# Side chains at the interface of a minibinder and a MIP18 family-like protein

The target is a MIP18 family-like domain-containing protein from Balneolaceae.

Target sequence: MDSTPIDRRTIVRQLRDVIDPELGVNIVDLGLVYNILIGDDKVVLEYTVTTPGCPMRRYLQQEIEKALESIEEIDNYEAKIVWEPEWNVDMIKDDVEFFAHPPPQQRV

Starting binder sequence: SRRRKLAFLTFALNLQRRAFEDIKREVEDHKKSKDYSEKIMARLLENMRMRFYMFENMRSILRKFLQ

Structure prediction before any mutation:
Amino acid sequence: MDSTPIDRRTIVRQLRDVIDPELGVNIVDLGLVYNILIGDDKVVLEYTVTTPGCPMRRYLQQEIEKALESIEEIDNYEAKIVWEPEWNVDMIKDDVEFFAHPPPQQRV
Amino acid sequence: SRRRKLAFLTFALNLQRRAFEDIKREVEDHKKSKDYSEKIMARLLENMRMRFYMFENMRSILRKFLQ
């Protein structure tokens, strides 16, 4: 049936449940989410990783997709990794709570 | 603050070090197991390789932060 207007804040809230496996902090507070593009029928998430050689990139992509899929208002999405600008530690949000979640122990 | 970020990065590094040491121990324990399985060993070795890279990546992040 109908599409409900997609709230950017709902997307951000769900993305705060996605934990970077290398640093153990959610990807929003780490500054890894670069853009949330909300179109008429599609949400495009542009994100990056802390290290280009991270062996857990596939795991992270899957967790991001699960977070977007959990939002009923999103019918169609694309989560794509981008490489510019290169992530650095200054992108970590200053108000982040630094007692990190334990890193996930799941196989990729 | 820079001090808070340093404390966090040091904590994260220690967690990654422990995770790597733990998988190394699992590999060594399975080598000695009477229920040895090549399929299990292959899985453990891949996990150990992933943990090694995650630990080394965390070291690189901290090194760059300290520059």
């Amino acid at each position: 049936m109908d599409s409900t207007p997609i709230d950017r804040r709902t997307i951000v809230r769900q993305l705060r449940d996605v934990i970077d496996p290398e640093l153990g902090v959610n990807i929003v507070d780490l500054g890894l989410v670069y853009n949330i593009l909300i179109g008429d029928d599609k949400v495009v998430l542009e994100y990056t990783v802390t290290t280009p050689g991270c062996p857990m990139r596939r795991y992270l992509q899957q967790e991001i997709e699960k977070a977007l899929e959990s939002i009923e208002e999103i019918d169609n999405y694309e989560a794509k990794i981008v490489w510019e600008p290169e992530w650095n530690v200054d992108m970590i949000k200053d108000d982040v709570e630094f007692f990190a979640h334990p890193p996930p122990q799941q196989r990729v | 603050s820079r001090r808070r970020k340093l404390a966090f990065l040091t904590f994260a590094l220690n967690l990654q070090r422990r995770a790597f040491e733990d998988i190394k121990r699992e590999v060594e324990d399975h080598k000695k197991s009477k229920d040895y399985s090549e399929k299990i060993m292959a899985r453990l070795l891949e996990n150990m390789r992933m943990r090694f890279y995650m630990f080394e990546n965390m070291r690189s992040i901290l090194r760059k932060f300290l520059q």

All structures and outcomes here are model predictions, and none has been tested by experiment.

## Helix 1 and the target's loops

Q: With the starting binder as the template, what happens to affinity for the target when Q16->L is introduced into helix 1?

A: Predicted affinity falls, and the template stays as it is. Binder Q16 hydrogen-bonds to the backbone of target P21 and E22, whereas the mutant cannot be placed reliably on the target. Leucine has no polar group to make those bonds, which probably explains the loss.

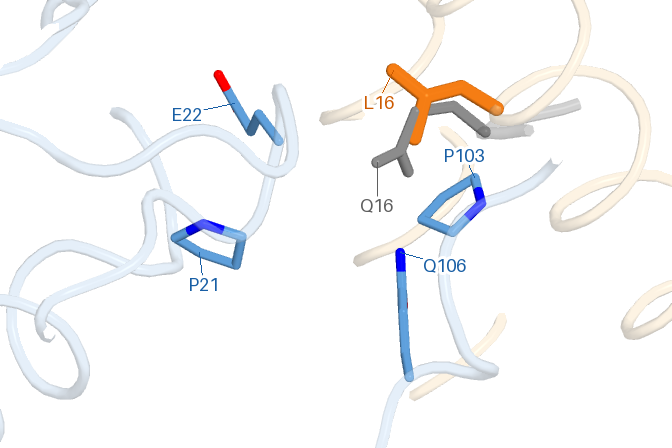
Q16->L near target P21 and E22, with the old side chain in gray, the new one in orange and target residues in blue. In every panel, a dashed line is a polar contact in that particular model; the description keeps to bonds found in a majority of the models.

Q: Would L9->F, also in helix 1, hurt how this binder sticks to the target?

A: Yes, it's predicted to hurt. Binder L9 only grazes target L23 and V89, yet with phenylalanine the binding arrangement becomes uncertain. The site may lack room for a rigid aromatic ring. L9 stays.

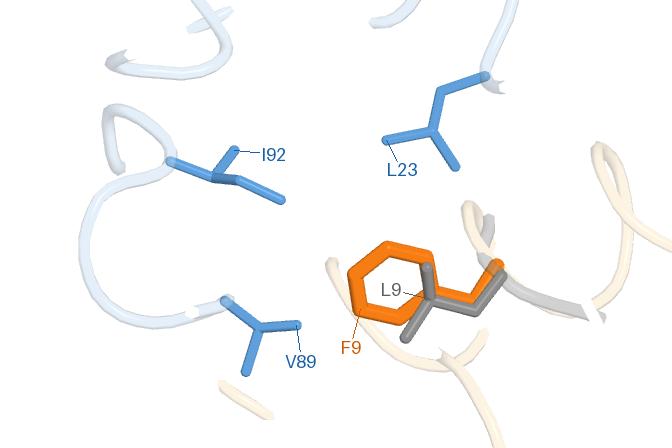
L9->F beside target L23, V89 and I92.

Q: For binding to the target, is the helix 1 mutant L15->N an upgrade or a downgrade?

A: A predicted upgrade, and it becomes the template. Binder L15 rests against target P103, while N15 just brushes P102. Elsewhere, binder F11 gains contact with target A100 and binder M50 loses target V108. A smaller, polar residue may let this loop settle differently, though the contacts do not clearly explain the gain.

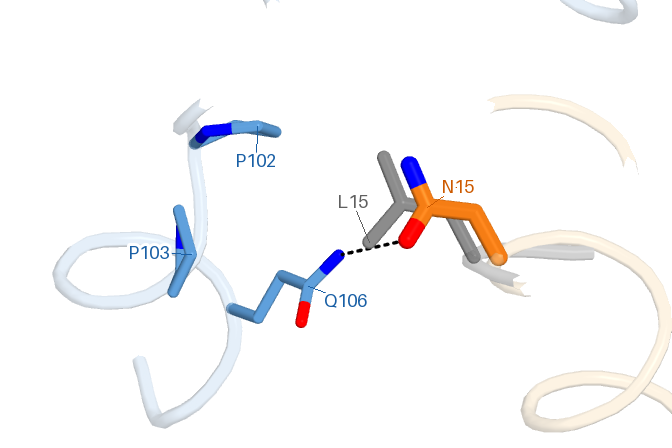
L15->N beside target P102, P103 and Q106.

## Helix 2 opposite target L23

Q: What happens to affinity when M58->W is introduced into helix 2 of the binder?

A: Computed affinity falls sharply. Binder M58 lies against target L23, and the tryptophan mutant has no dependable bound structure. Methionine is slim and flexible, so the likely problem is a double ring too bulky for the space. The substitution is dropped.

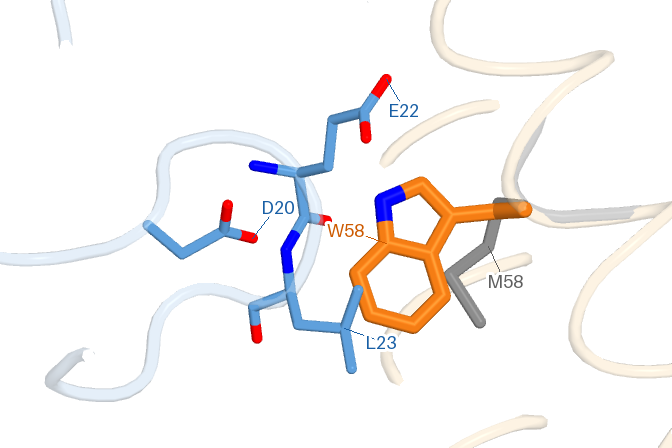
M58->W laid onto the template's pose, with target D20, E22 and L23.

## Along helix 1

Q: Would the binder substitution F11->S weaken its hold on the target?

A: No, the prediction is for no real effect. Binder F11 touches target A100, and serine makes no lasting contact in its place. That packing apparently contributes little. The template keeps F11.

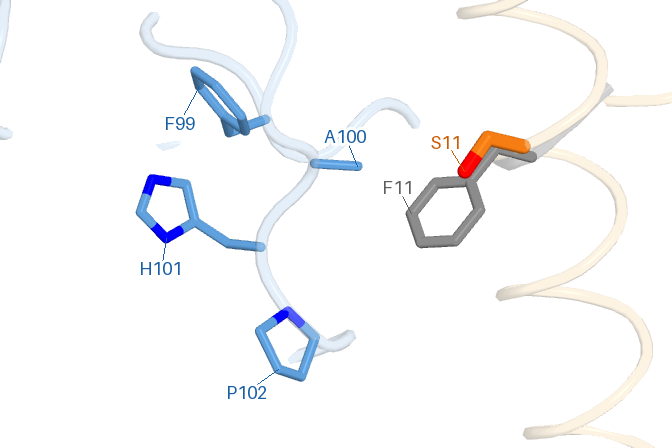
F11->S near target F99, A100, H101 and P102.

Q: Is the R17->K mutant an upgrade or a downgrade for binding?

A: Neither; it is modelled as a sideways move. Binder position 17 has no persistent contact with the target as either arginine or lysine, and the positive charge is preserved, so the interface has little reason to respond. R17 stays.

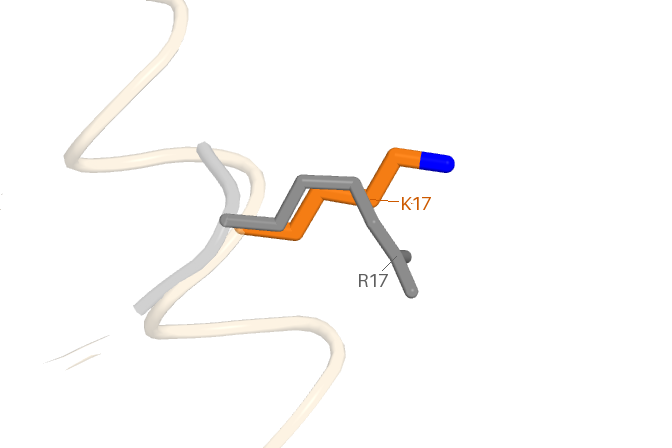
R17->K, with no target residue close enough to be drawn.

Q: How does affinity respond when F8->L is introduced into the binder?

A: Predicted affinity rises, and L8 joins N15 in the template. Binder F8 contacts target L23, V25 and F98; leucine keeps V25 and F98 but trades L23 for I92. Binder A12 now meets target L23, and binder K5 reaches target I92. The smaller hydrophobic side chain plausibly lets its neighbors sit closer to this nonpolar patch.

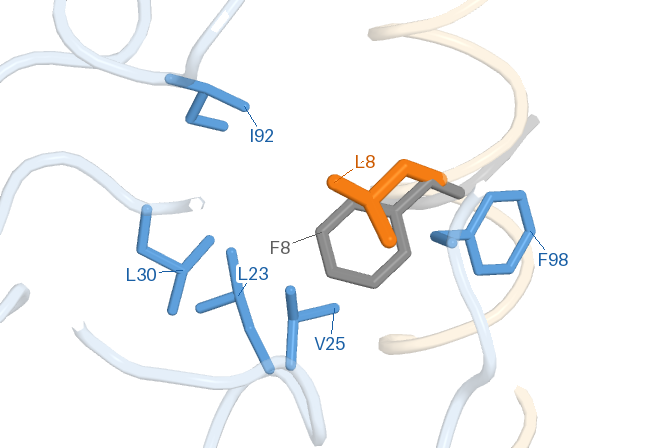
F8->L among target L23, V25, I92 and F98.

Q: Would Q16->G hurt how this binder sticks to the target?

A: Yes, it's predicted to hurt badly, so Q16 stays. Glycine gives up the hydrogen bonds to the backbone of target P21 and E22, along with packing against E22. Binder K5 also loses its backbone hydrogen bond to target V89 and its salt bridge with target D94. Besides removing the amide, glycine may loosen the helix, which could account for these distant losses.

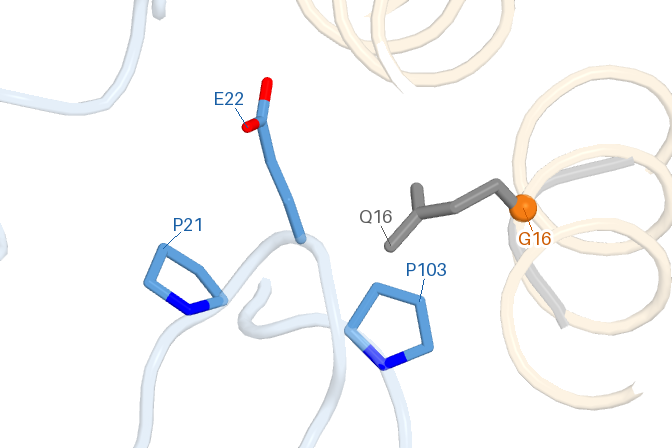
Q16->G near target P21, E22 and P103.

Q: On the template that now carries L8, is F11->S an upgrade or a downgrade?

A: Neither; predicted binding again stays about level. Serine replaces packing against target A100 with a hydrogen bond to its backbone. Binder R4 and L8 gain target V96, and L8 also picks up target A100 while losing I92. Binder Y53 loses target P55. These exchanges seem to cancel, and F11 remains.

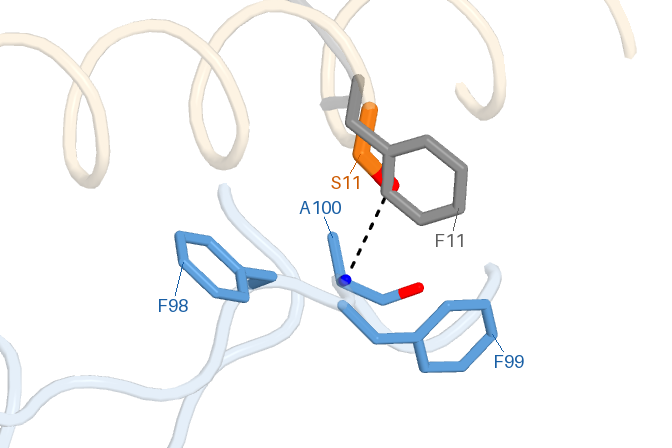
F11->S beside target F98, F99 and A100.

## Helix 2 near target T51 and W87

Q: What happens to affinity when N57->S is introduced into the binder?

A: Affinity is predicted to fall. Binder N57 hydrogen-bonds to target E22 and leans on target T51, while serine keeps only the T51 contact. Its hydroxyl can form hydrogen bonds, but the side chain is probably too short to reach E22. The template keeps N57.

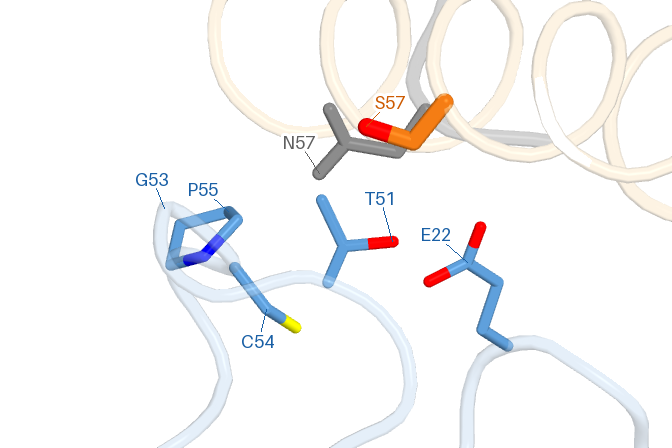
N57->S near target E22, T51 and P55.

Q: Would I61->F hurt the binder's grip on the target?

A: Yes, a large loss is predicted, and I61 stays. Both side chains sit against target W87. The mutant even adds contacts: binder K5 hydrogen-bonds to the backbone of target D90, and binder Y53 touches target G53 and bonds to its backbone. These gains do not explain the result. The ring may fit poorly where a compact isoleucine suffices.

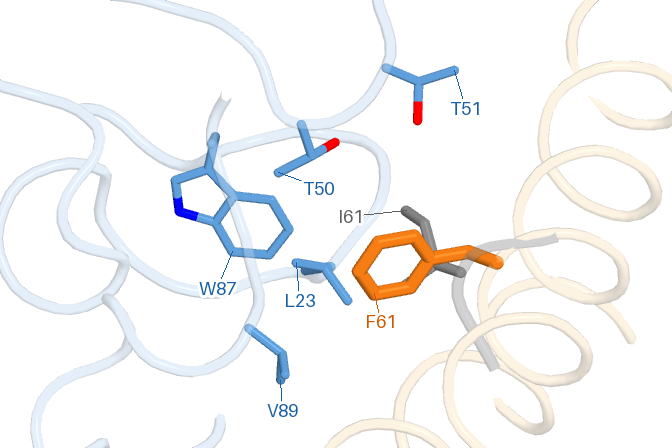
I61->F among target L23, T50, T51, W87 and V89.

## Facing the target's C-terminal tail

Q: For binding, is the helix 2 mutant N47->Y an upgrade or a downgrade?

A: Neither; it is computed to be a sideways move. Binder N47 has no stable target partner, whereas tyrosine hydrogen-bonds to target Q105 and lies against Q106 and R107. Binder E26 gains a salt bridge with target R107, and binder Y53 loses target P55. Contacts with a potentially mobile tail may be worth little. N47 stays.

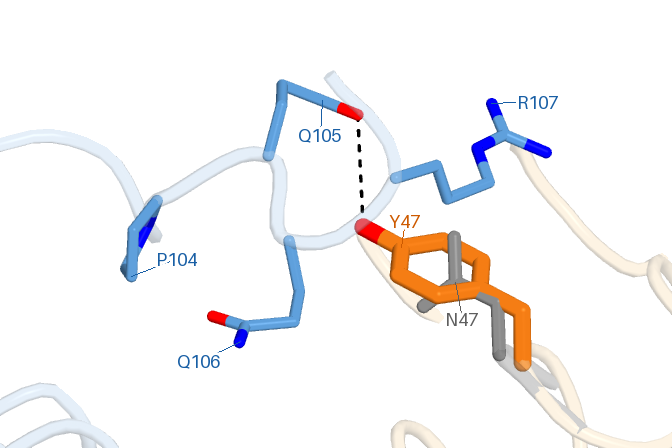
N47->Y beside target Q105, Q106 and R107.

Q: What does F11->L, in binder helix 1, do to affinity?

A: Modelled affinity holds steady. Leucine keeps the contact with target A100 and adds F99, while binder N15 gains a hydrogen bond to the A100 backbone. Aromatic, aliphatic and small polar residues fare alike here, which suggests a tolerant position. The template is unchanged.

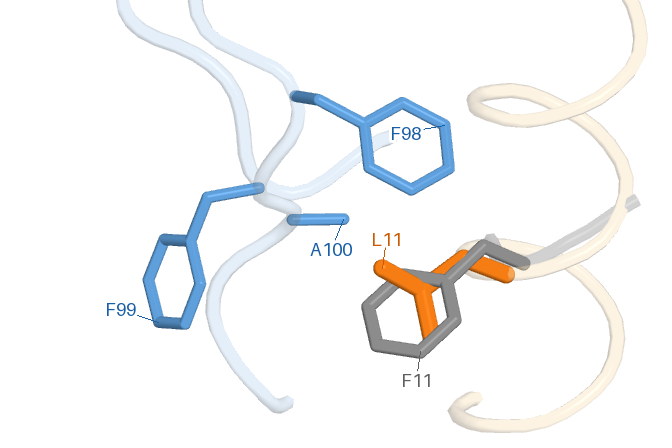
F11->L beside target F98, F99 and A100.

Q: Would N47->Q hurt how the binder sticks?

A: No, little effect is expected. Glutamine extends the amide by one carbon and skims target R107 and V108, where asparagine makes no consistent contact. So light a touch apparently adds little, and the substitution is not carried forward.

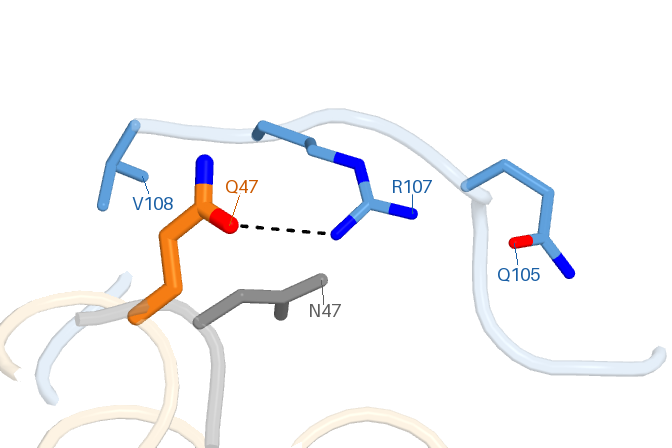
N47->Q near target Q105, R107 and V108.

## The target's V89 patch and tail

Q: Is the helix 1 mutant L9->Q an upgrade or a downgrade for binding?

A: A large predicted downgrade. In this template, binder L9 nestles against target L23 and V89; with glutamine, no trustworthy placement emerges. A polar amide is probably costly to bury between these nonpolar side chains. Together with the phenylalanine mutant, this suggests that both shape and hydrophobicity matter. L9 stays.

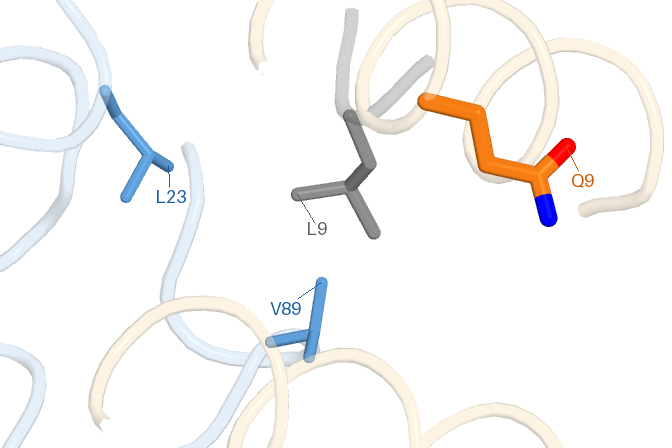
L9->Q laid onto the template's pose, with target L23 and V89.

Q: What happens to affinity when N47->E puts a negative charge on binder helix 2?

A: Predicted affinity holds steady. Glutamate goes from asparagine's lack of contact to a glancing touch on target Q105, with no salt bridge to nearby target R107. This fits a peripheral position that accepts varied chemistry. The template keeps N47.

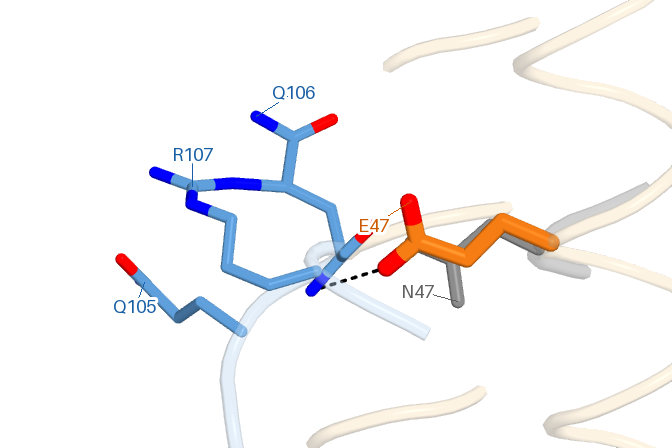
N47->E near target Q105, Q106 and R107.

Q: Would F65->M, near the end of binder helix 2, hurt binding?

A: Yes, it's predicted to hurt, so F65 stays. Both residues contact target V89, but in the mutant binder K5 loses its hydrogen bond to the V89 backbone. The broad, rigid ring may brace this region better than a flexible methionine does.

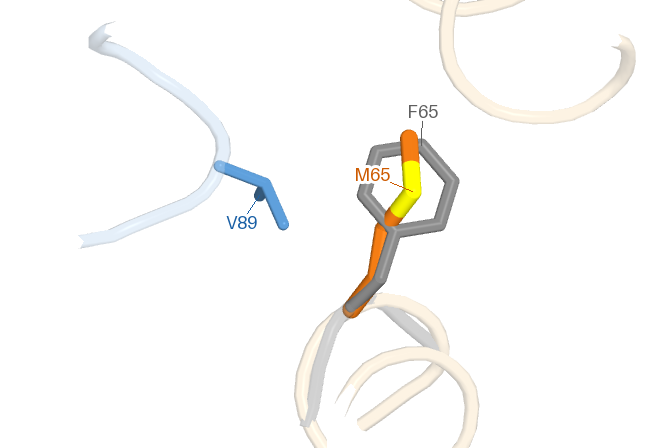
F65->M beside target V89.

## Helix 2 against target E22 and L23

Q: For binding to the target, is the M58->V mutant an upgrade or a downgrade?

A: A predicted upgrade, and it becomes the template. Valine keeps methionine's contact with target L23 and adds E22. Binder N57 also gains packing against target E22, although binder L8 loses target I92. A compact side chain may let helix 2 approach this loop more closely, consistent with tryptophan's poor showing.

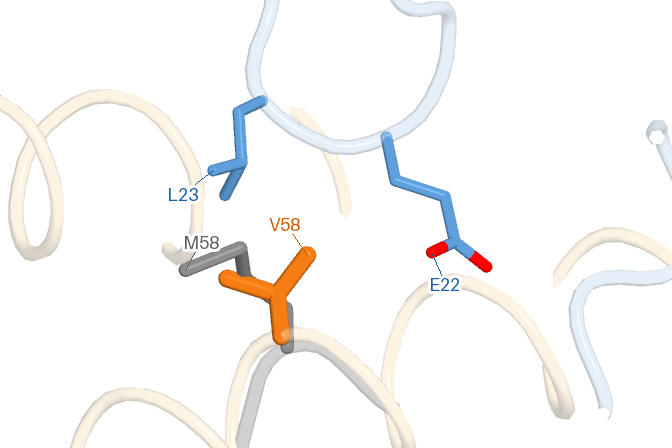
M58->V beside target E22 and L23.

## The whole interface

The best design overall carries F8->L, L15->N and M58->V. It is predicted to bind far better than the starting binder, and its interface is modelled with confidence.

Final binder sequence: SRRRKLALLTFALNNQRRAFEDIKREVEDHKKSKDYSEKIMARLLENMRMRFYMFENVRSILRKFLQ

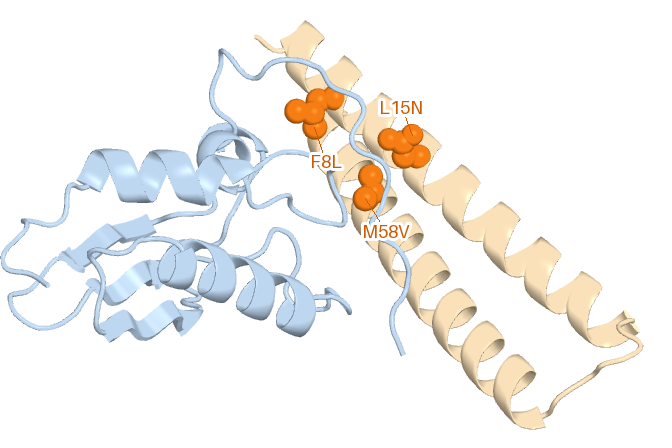
The final complex, with the target in pale blue, the binder in pale orange and the side chains that differ from the start as orange spheres.

The predictions favor modestly sized hydrophobic residues around target L23, V25, W87 and V89: leucine at binder positions 8 and 9, valine at 58 and isoleucine at 61. An aromatic residue does worse at each of these. Binder position 65 differs, preferring phenylalanine to methionine against target V89. Binder M50, Y53 and M54 cover target P55, though no mutant tests them.

Among polar contacts, the predictions favor amides that reach the target's loop at P21 and E22, with binder Q16 bonding to its backbone and N57 to E22. Binder K5 ties into target V89 and D94, and is never substituted itself. Near target P103, binder position 15 does better with asparagine than with leucine.

Binder positions 11, 17 and 47 tolerate every substitution tried, and extra contacts from 11 or 47 to the target's tail bring no clear predicted gain. The predictions argue against adding bulky rings at binder positions 9, 58 and 61, putting a polar residue at 9, or removing the amides at 16 and 57.